# Fitting a minibinder to the mixed charges of dephospho-CoA kinase

This site on dephospho-CoA kinase from the Parcubacteria group mixes lysines and arginines with acidic side chains, exposed loop backbone and patches of nonpolar surface. A binder must replace the water around these groups without crowding like charges together. Every structure and outcome here was computed, so all claims about binding are predictions.

Target sequence: MSSDNSPIIIAVVGLIGSGKTEAVARFVEAGFGRVGFNDVFYEEFKRRGLSYSEENERMVREEMRAKGGMGVMAKHALPKVEAALEKGKNIVVESLYSWDEYKIMKERFDGQFRVLAIYAPPEIRYKRIAGRSVRPLSHNDAVSRDYAQIENLDQAGPIAMADWTIENTDTREEFFDVLEQLIIKFRHQ

Starting binder, 65 residues: YPIVRALLRAGVEYIDDEDNAERFMFYLSQLKEALEEGGSDEEIRELIRILMQMLAEAIEASRRR

This is the structural model for those sequences.
């Protein structure tokens, strides 16, 4: 399907504490264009003048999903992905969570759309989340968040359907080395 | 854009909350787009201010741990 010069779309998925945002940053540093599925949500926050808080974020997400369904953020992101592809850019997608979002992207961009899952076991992720400087979560809160993402957002589907899975269980340097090898491969499509 | 790369690396270094890191990347992407497509000086300055403020808050939080 893909020609040597065809752009590729990589969605980075994984549960909280897996290292998804660090992976996205590495793709961006390597020249990928970024499209975030939460960008429309941040734009809506700005439009409403809301302060960022966990409560306000949850409220706005629930409203948007109630109005537009589980795929609403993917639907708002599609024009941005299409525009970047028209410019010939490889694209990293941040914050694809739900099975509906996966299906929308797969249907629209079949042949160009791939999923990279970042894996770390719960023990490691919960230690990272408990140790962060801002908004650390207790063990019970981290478990609750994992269950909510699996049960309410259907995030297990995109993770299970990933085209590649890499581990983030050792040092940051080792994780970044693995990412760099994949990025080089993707850029040479 | 050296400023985009510097901010990106600083964000990775200092922002350890995933929600804040994603928000940082949103603004950084807006800055990159504004620089590439000729956004106004006012927009570019405001985006840099926001990004620098987020970094300052993250650095302060890490020092208190």
């Amino acid at each position: 399907m893909s020609s040597d010069n065809s752009p590729i779309i990589i969605a980075v998925v994984g549960l909280i504490g897996s290292g998804k945002t660090e992976a996205v940053a590495r793709f961006v540093e390597a020249g990928f264009g970024r499209v975030g599925f939460n960008d429309v949500f941040y734009e809506e926050f700005k439009r409403r003048g809301l302060s960022y808080s966990e409560e306000n974020e949850r409220m706005v997400r629930e409203e948007m999903r109630a109005k537009g369904g589980m795929g609403v953020m993917a639907k708002h992101a599609l024009p941005k992905v299409e525009a970047a592809l028209e410019k010939g850019k490889n694209i990293v997608v941040e914050s694809l969570y739900s099975w509906d979002e996966y299906k929308i992207m797969k249907e629209r961009f079949d042949g160009q759309f791939r999923v990279l899952a970042i894996y770390a076991p719960p023990e490691i992720r919960y230690k990272r989340i408990a140790g962060r400087s801002v908004r650390p979560l207790s063990h019970n809160d981290a478990v609750s968040r994992d269950y909510a993402q699996i049960e309410n957002l259907d995030q297990a589907g995109p993770i299970a359907m990933a085209d590649w899975t890499i581990e983030n269980t050792d040092t940051r340097e080792e994780f970044f080395d693995v990412l760099e090898q994949l990025i080089i491969k993707f850029r040479h499509q | 854009y050296p400023i985009v790369r510097a901010l990106l690396r600083a964000g990775v270094e200092y922002i350890d909350d995933e929600d804040n890191a994603e928000r940082f990347m949103f603004y950084l992407s807006q800055l990159k787009e504004a620089l590439e497509e000729g956004g106004s000086d006012e927009e570019i300055r405001e985006l840099i201010r926001i990004l620098m403020q987020m970094l300052a808050e993250a650095i302060e939080a890490s020092r208190r741990r």

Each round changed the parent, the best design up to that point.

## Round 1: aspartate 19 to glycine, glutamate 22 to serine

The binder's Asp19 paired with the target's Arg145 but lay near its Glu57. Binder Glu22 hydrogen-bonded to target Asn38, Tyr42 and Ser95. The variant ranked lower. Gly19 made little contact and Ser22 kept only the Tyr42 bond, probably being too short to reach the others.

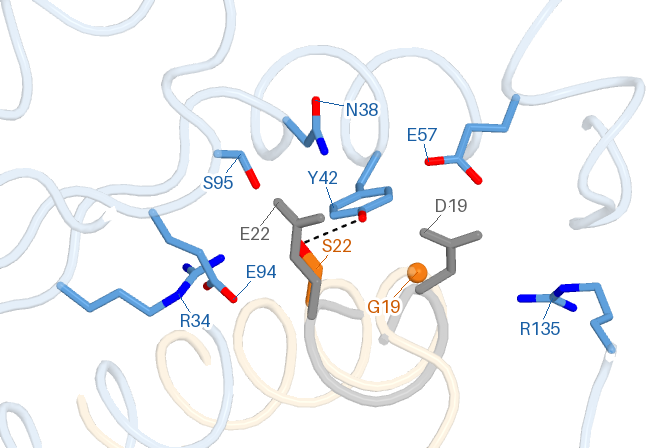
Glutamate 22 to serine and aspartate 19 to glycine near target Asn38, Tyr42 and Glu57, with old side chains gray, new ones orange and target residues blue. These views use one predicted model apiece and draw its polar contacts as dashes; a bond that most other predictions lack is treated as absent in the text.

## Round 2: leucine 8 to alanine, phenylalanine 26 to tyrosine

Binder Leu8 rested on target Ala25 and Glu29, and binder Phe26 on target Asp39, Tyr42 and Glu43. The ranking was essentially unchanged, and the parent stayed. Ala8 lost contact, while Tyr26 still covered Asp39 and Tyr42. New packing elsewhere along the binder's first helix may have compensated.

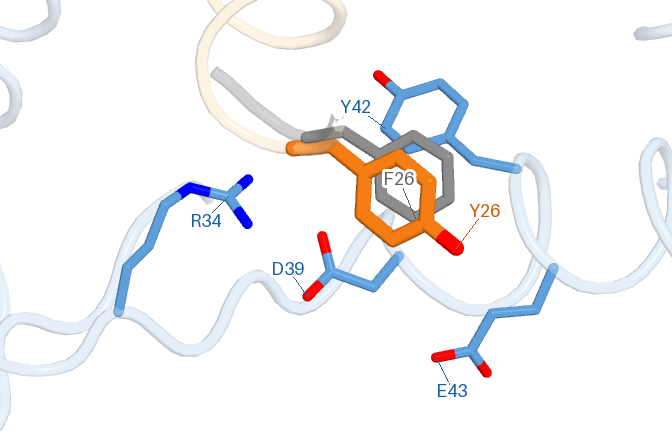
Phenylalanine 26 to tyrosine beside target Asp39, Tyr42 and Glu43.

## Round 3: leucine 8 to arginine, tyrosine 27 to leucine

Binder Leu8 lay against the target's Ala25 helix, while binder Tyr27 only grazed target Tyr52. These changes were predicted to destabilize the complex severely. No reliable pose emerged, so contacts cannot explain why.

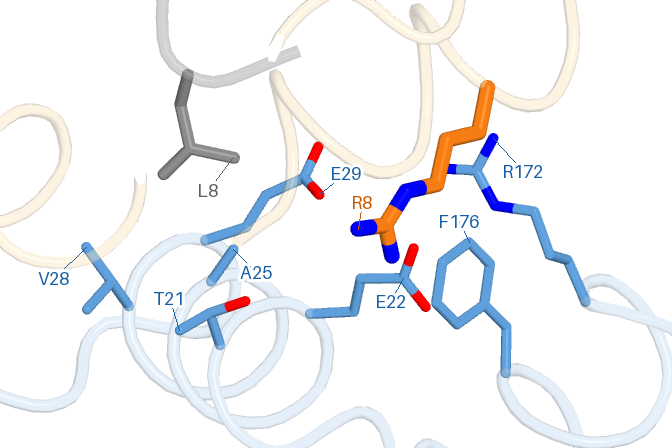
Leucine 8 to arginine, overlaid on the parent's pose near target Ala25 and Glu29.

## Round 4: alanine 21 to glutamine, phenylalanine 26 to alanine

Binder Ala21 touched target Thr21, and binder Phe26 spanned target Asp39, Tyr42 and Glu43. The modelled interaction got weaker. Gln21 still met Thr21, but Ala26 reached only Tyr42, and binder Glu22 lost that tyrosine. The ring may both cover surface and support its neighbor.

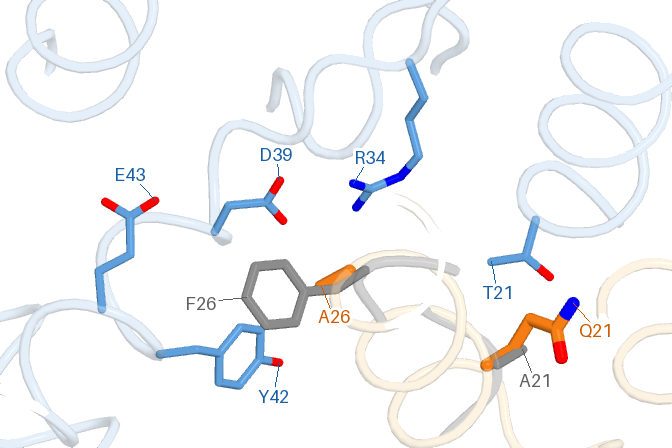
Phenylalanine 26 to alanine and alanine 21 to glutamine, with target Thr21 and Tyr42.

## Round 5: arginine 9 to histidine, glutamate 18 to aspartate

Binder Arg9 and Glu18 formed salt bridges with target Glu29 and Lys20, respectively. The changes were expected to reduce affinity. His9 hydrogen-bonded to Glu29 and Asp18 kept a bond to target Gly17's backbone, but both bridges vanished, plausibly because histidine is mostly neutral and aspartate is shorter.

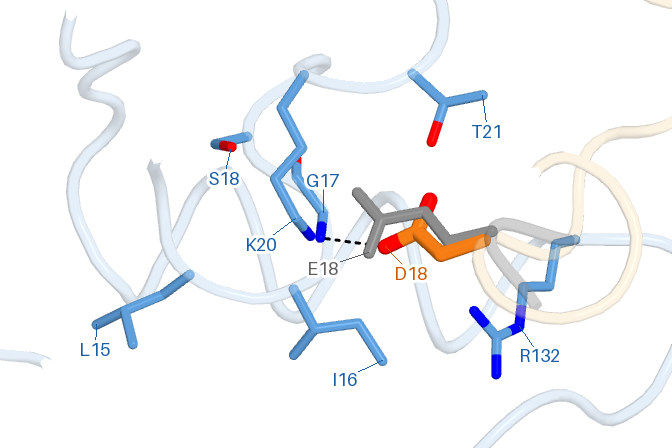
Glutamate 18 to aspartate near target Gly17 and Lys20.

## Round 6: glutamate 18 to isoleucine, glutamate 36 to glutamine

Binder Glu18 engaged target Ile16, Gly17 and Lys20, while binder Glu36 paired with target Lys89. This design ranked far lower. The pose shifted, with Ile18 merely brushing target Val134 and Gln36 lacking a steady partner. Neither can pair with lysine as a carboxylate does, which probably contributed.

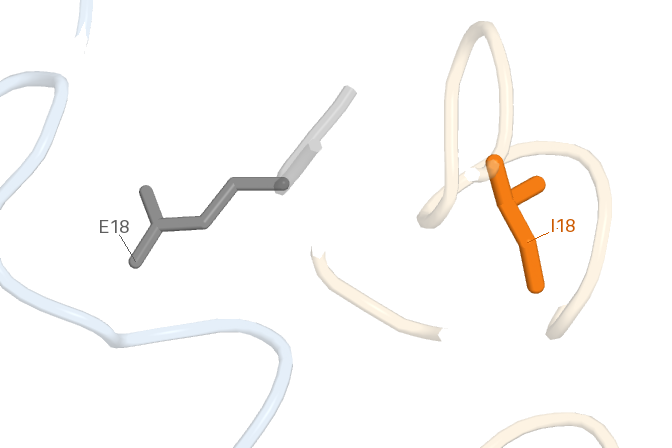
Glutamate 18 to isoleucine, with the parent overlaid on the new pose and no target residue near enough to draw.

## Round 7: arginine 23 to leucine, serine 62 to arginine

Binder Arg23 lay on target Tyr42 and Tyr52, and binder Ser62 skimmed target Ser133. The pair was predicted to stabilize the complex, and this design became the parent. Both new residues had the same partners as before. Leucine may cover the tyrosines without the cost of partly burying a charge, though neither change was tested alone.

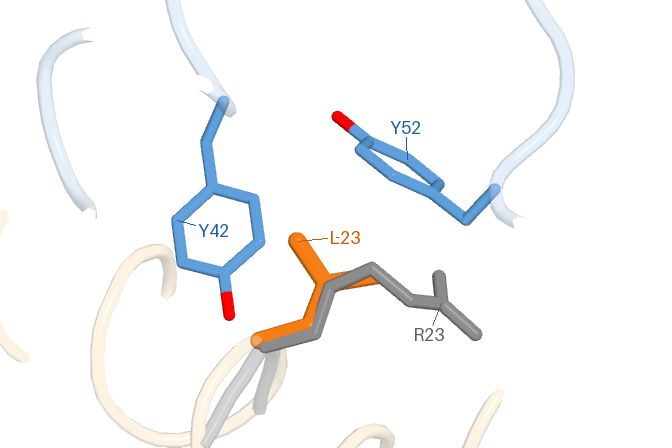
Arginine 23 to leucine beside target Tyr42 and Tyr52.

## Round 8: methionine 25 to phenylalanine, arginine 65 to histidine

Binder Met25 sat against target Ala25, Val28 and Arg34. Binder Arg65 touched target Ser133 and bonded to the Gly131 backbone. The variant ranked lower. His65 preserved those contacts, whereas Phe25 left Val28 and Arg34 and gained target Thr21, suggesting that a rigid ring fits this spot poorly.

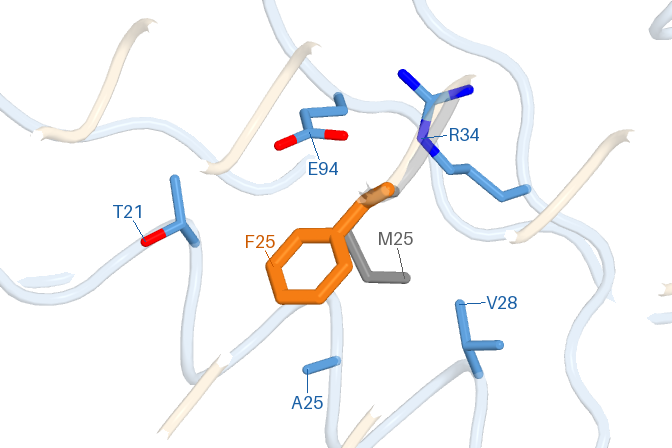
Methionine 25 to phenylalanine among target Thr21, Ala25, Val28 and Arg34.

## Round 9: aspartate 19 to glycine, serine 29 to valine

In this parent, binder Asp19 had no salt bridge but still lay near target Glu57. Binder Ser29 hardly reached target Arg34. The changes were expected to enhance affinity, and both were carried forward. Glycine removed the like-charge pairing, valine packed against Arg34, and binder Asp16 gained a bond to target Val134's backbone. Since Gly19 also appeared in round 1, that setback more likely came from Ser22.

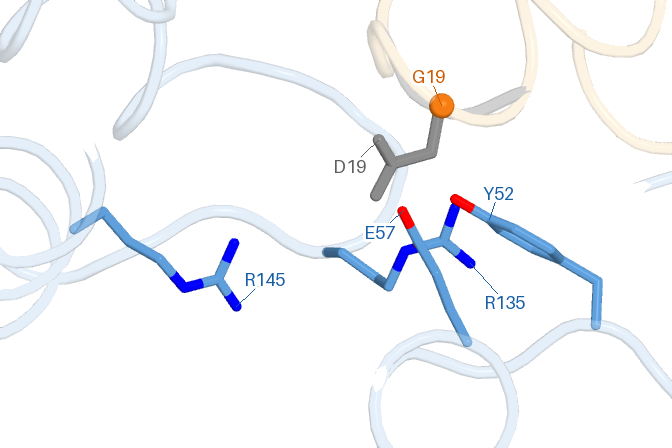
Aspartate 19 to glycine near target Glu57 and Arg145.

## Round 10: leucine 23 to phenylalanine, arginine 65 to lysine

Binder Leu23 touched target Tyr42, and binder Arg65 now bonded to target Arg132's backbone. The modelled interaction held about steady, so the parent was kept. Phe23 also reached target Phe45 and Tyr52, while Lys65 bonded to target Gly131 instead. Both positions seemed tolerant of similar chemistry.

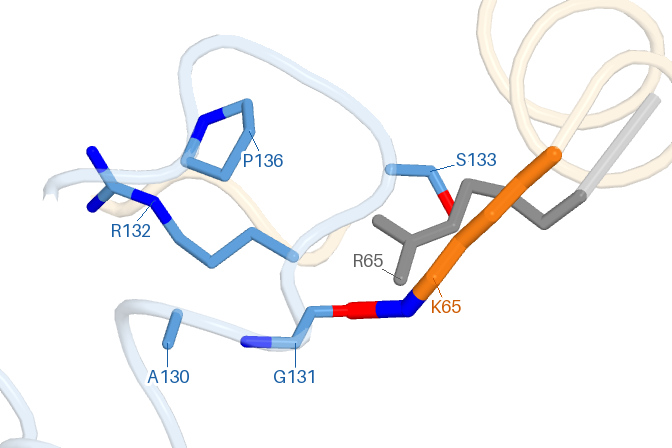
Arginine 65 to lysine beside target Gly131, Arg132 and Ser133.

## Round 11: leucine 8 to arginine, glutamate 22 to arginine

Binder Leu8 covered target Ala25, Val28 and Glu29, while binder Glu22 bonded to target Asn38, Tyr42 and Ser95. Predicted affinity fell sharply. Arg8 and Arg22 formed salt bridges with target Glu29 and Glu57, but also approached target Arg26 and Lys20. Repulsion and the lost Asn38 and Ser95 bonds probably outweighed the gains.

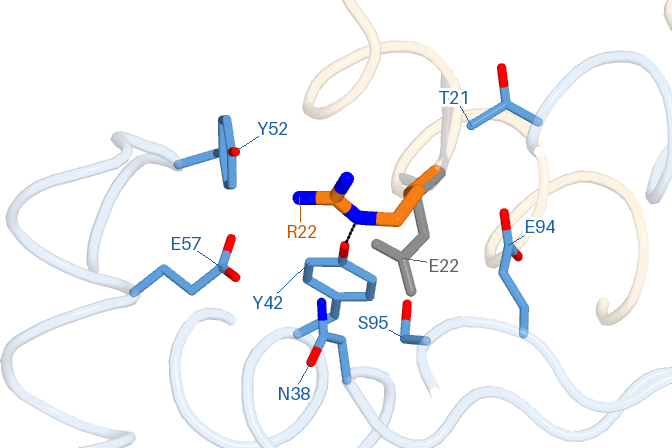
Glutamate 22 to arginine among target Asn38, Tyr42, Glu57 and Ser95.

## Round 12: aspartate 16 to lysine, asparagine 20 to glutamate

Binder Asp16 hydrogen-bonded to target Ser133 and Val134, and binder Asn20 to target Arg135. The changes were predicted to destabilize the complex. Those bonds disappeared, and Lys16 lay near target Arg172. Unlike aspartate, lysine cannot accept hydrogen bonds from the loop, a likely part of the cost.

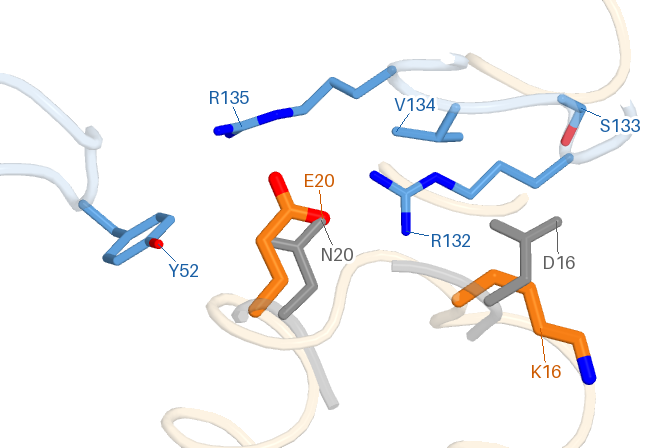
Aspartate 16 to lysine and asparagine 20 to glutamate along the target loop from Arg132 to Arg135.

## Round 13: methionine 25 to threonine, glutamate 43 to lysine

Binder Met25 contacted target Ala25, Val28 and Arg34, while binder Glu43 had no steady partner. The variant ranked level with the parent, which stayed. Thr25 made only glancing contact and Lys43 none. Binder Val29 now reached target Val28, perhaps making up for the smaller side chain.

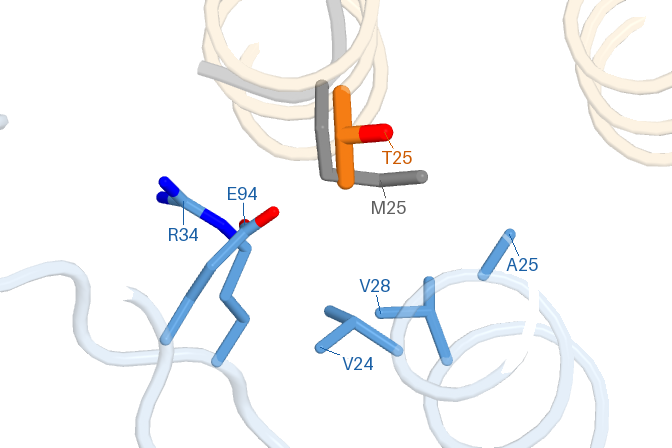
Methionine 25 to threonine near target Val28 and Arg34.

## Round 14: aspartate 16 to phenylalanine, arginine 65 to methionine

Binder Asp16 and Arg65 both hydrogen-bonded to the target's Ser133 loop. The modelled interaction got much weaker. Met65 kept only its packing, Phe16 moved to target Thr21, Glu22 and Ala25, and binder Asp17 lost its bridge to target Arg132. Nonpolar side chains apparently could not replace this polar grip.

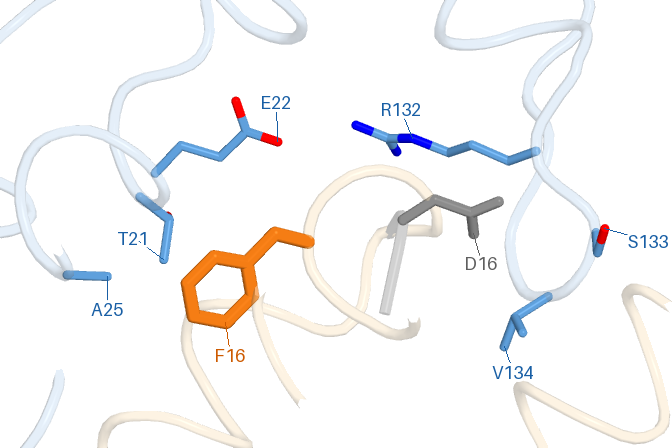
Aspartate 16 to phenylalanine, with target Thr21, Ala25 and Ser133.

## Round 15: glutamate 22 to alanine, arginine 62 to leucine

Binder Glu22 made its hydrogen bonds close to the acidic target Glu94, and binder Arg62 brushed target Ser133. The design ranked lower. Leu62 packed on Ser133, but Ala22 had little contact. Glutamate's bonds seemed worth the nearby like charge.

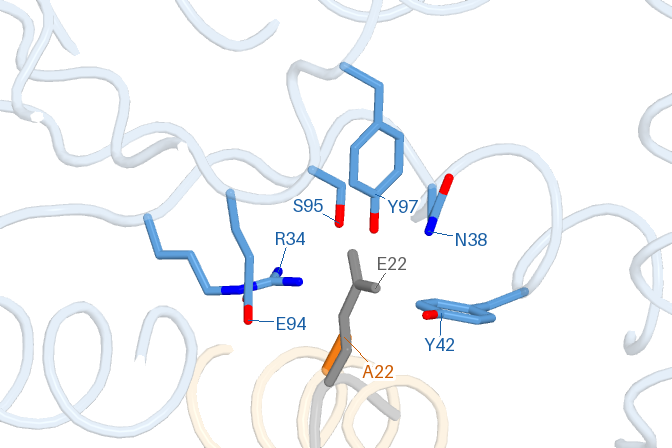
Glutamate 22 to alanine near target Asn38, Tyr42, Glu94 and Ser95.

## Round 16: glutamate 18 to arginine, leucine 23 to methionine

Binder Glu18 held target Gly17 and Lys20, and binder Leu23 lay on target Tyr42. The changes were expected to reduce affinity greatly. The binder adopted a different pose in which neither new residue made steady contact. A positive charge facing Lys20 was the likelier cause.

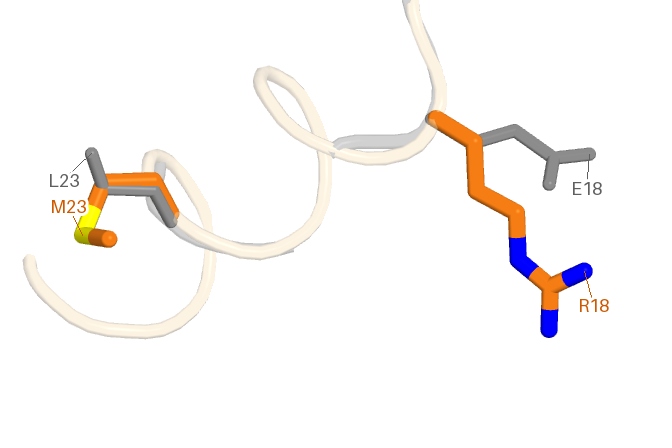
Glutamate 18 to arginine and leucine 23 to methionine, with the parent overlaid on the new pose and no target residue near enough to draw.

## Round 17: arginine 9 to leucine, aspartate 16 to tyrosine

Binder Arg9 paired with target Glu29, while binder Asp16 gripped the target's Ser133 loop. The variant ranked far lower. Leu9 lost contact, Tyr16 moved toward target Thr21 and Ala25, and binder Glu18 lost its bond to target Gly17. As in round 14, a ring at 16 seemed to disrupt neighboring contacts.

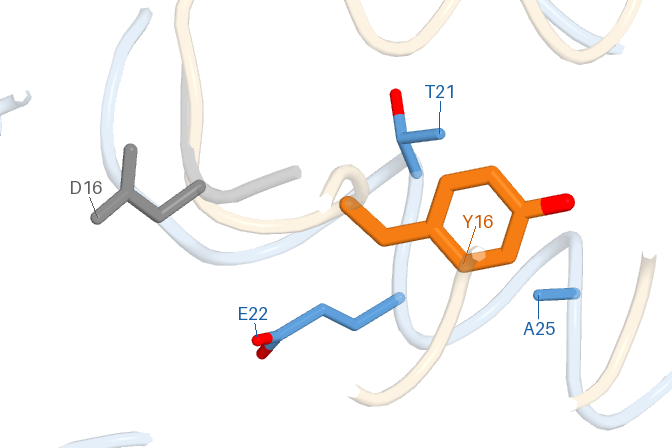
Aspartate 16 to tyrosine, with the parent overlaid on the new pose near target Thr21, Glu22 and Ala25.

## What the predictions favor

The best design came from round 9. It carried Gly19, Leu23, Val29 and Arg62, ranked above the start, and had a confidently predicted interface.

Final binder: YPIVRALLRAGVEYIDDEGNAELFMFYLVQLKEALEEGGSDEEIRELIRILMQMLAEAIEARRRR

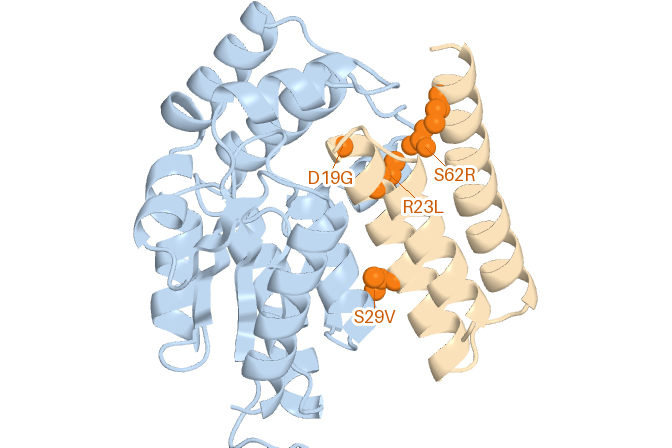
The final complex, with the target pale blue, the binder pale orange and the changed side chains as orange spheres.

The predictions favor an acidic center on the binder: Asp16 for the target's Ser133 loop, Glu18 for its Gly17 and Lys20, and Glu22 for its Asn38, Tyr42 and Ser95. Every variant replacing one of these ranked lower, although always alongside another change. Binder Asp17, never varied, added salt bridges to target Arg132 and Arg135.

Around that center, the predictions favor Arg9 facing target Glu29, a nonpolar residue at 23 and an aromatic ring at 26 beside target Tyr42, and Val29 against target Arg34, with no acid at 19. They argue against arginine at binder positions 8, 18 and 22, lysine or rings at 16, phenylalanine at 25, and shortening either central glutamate.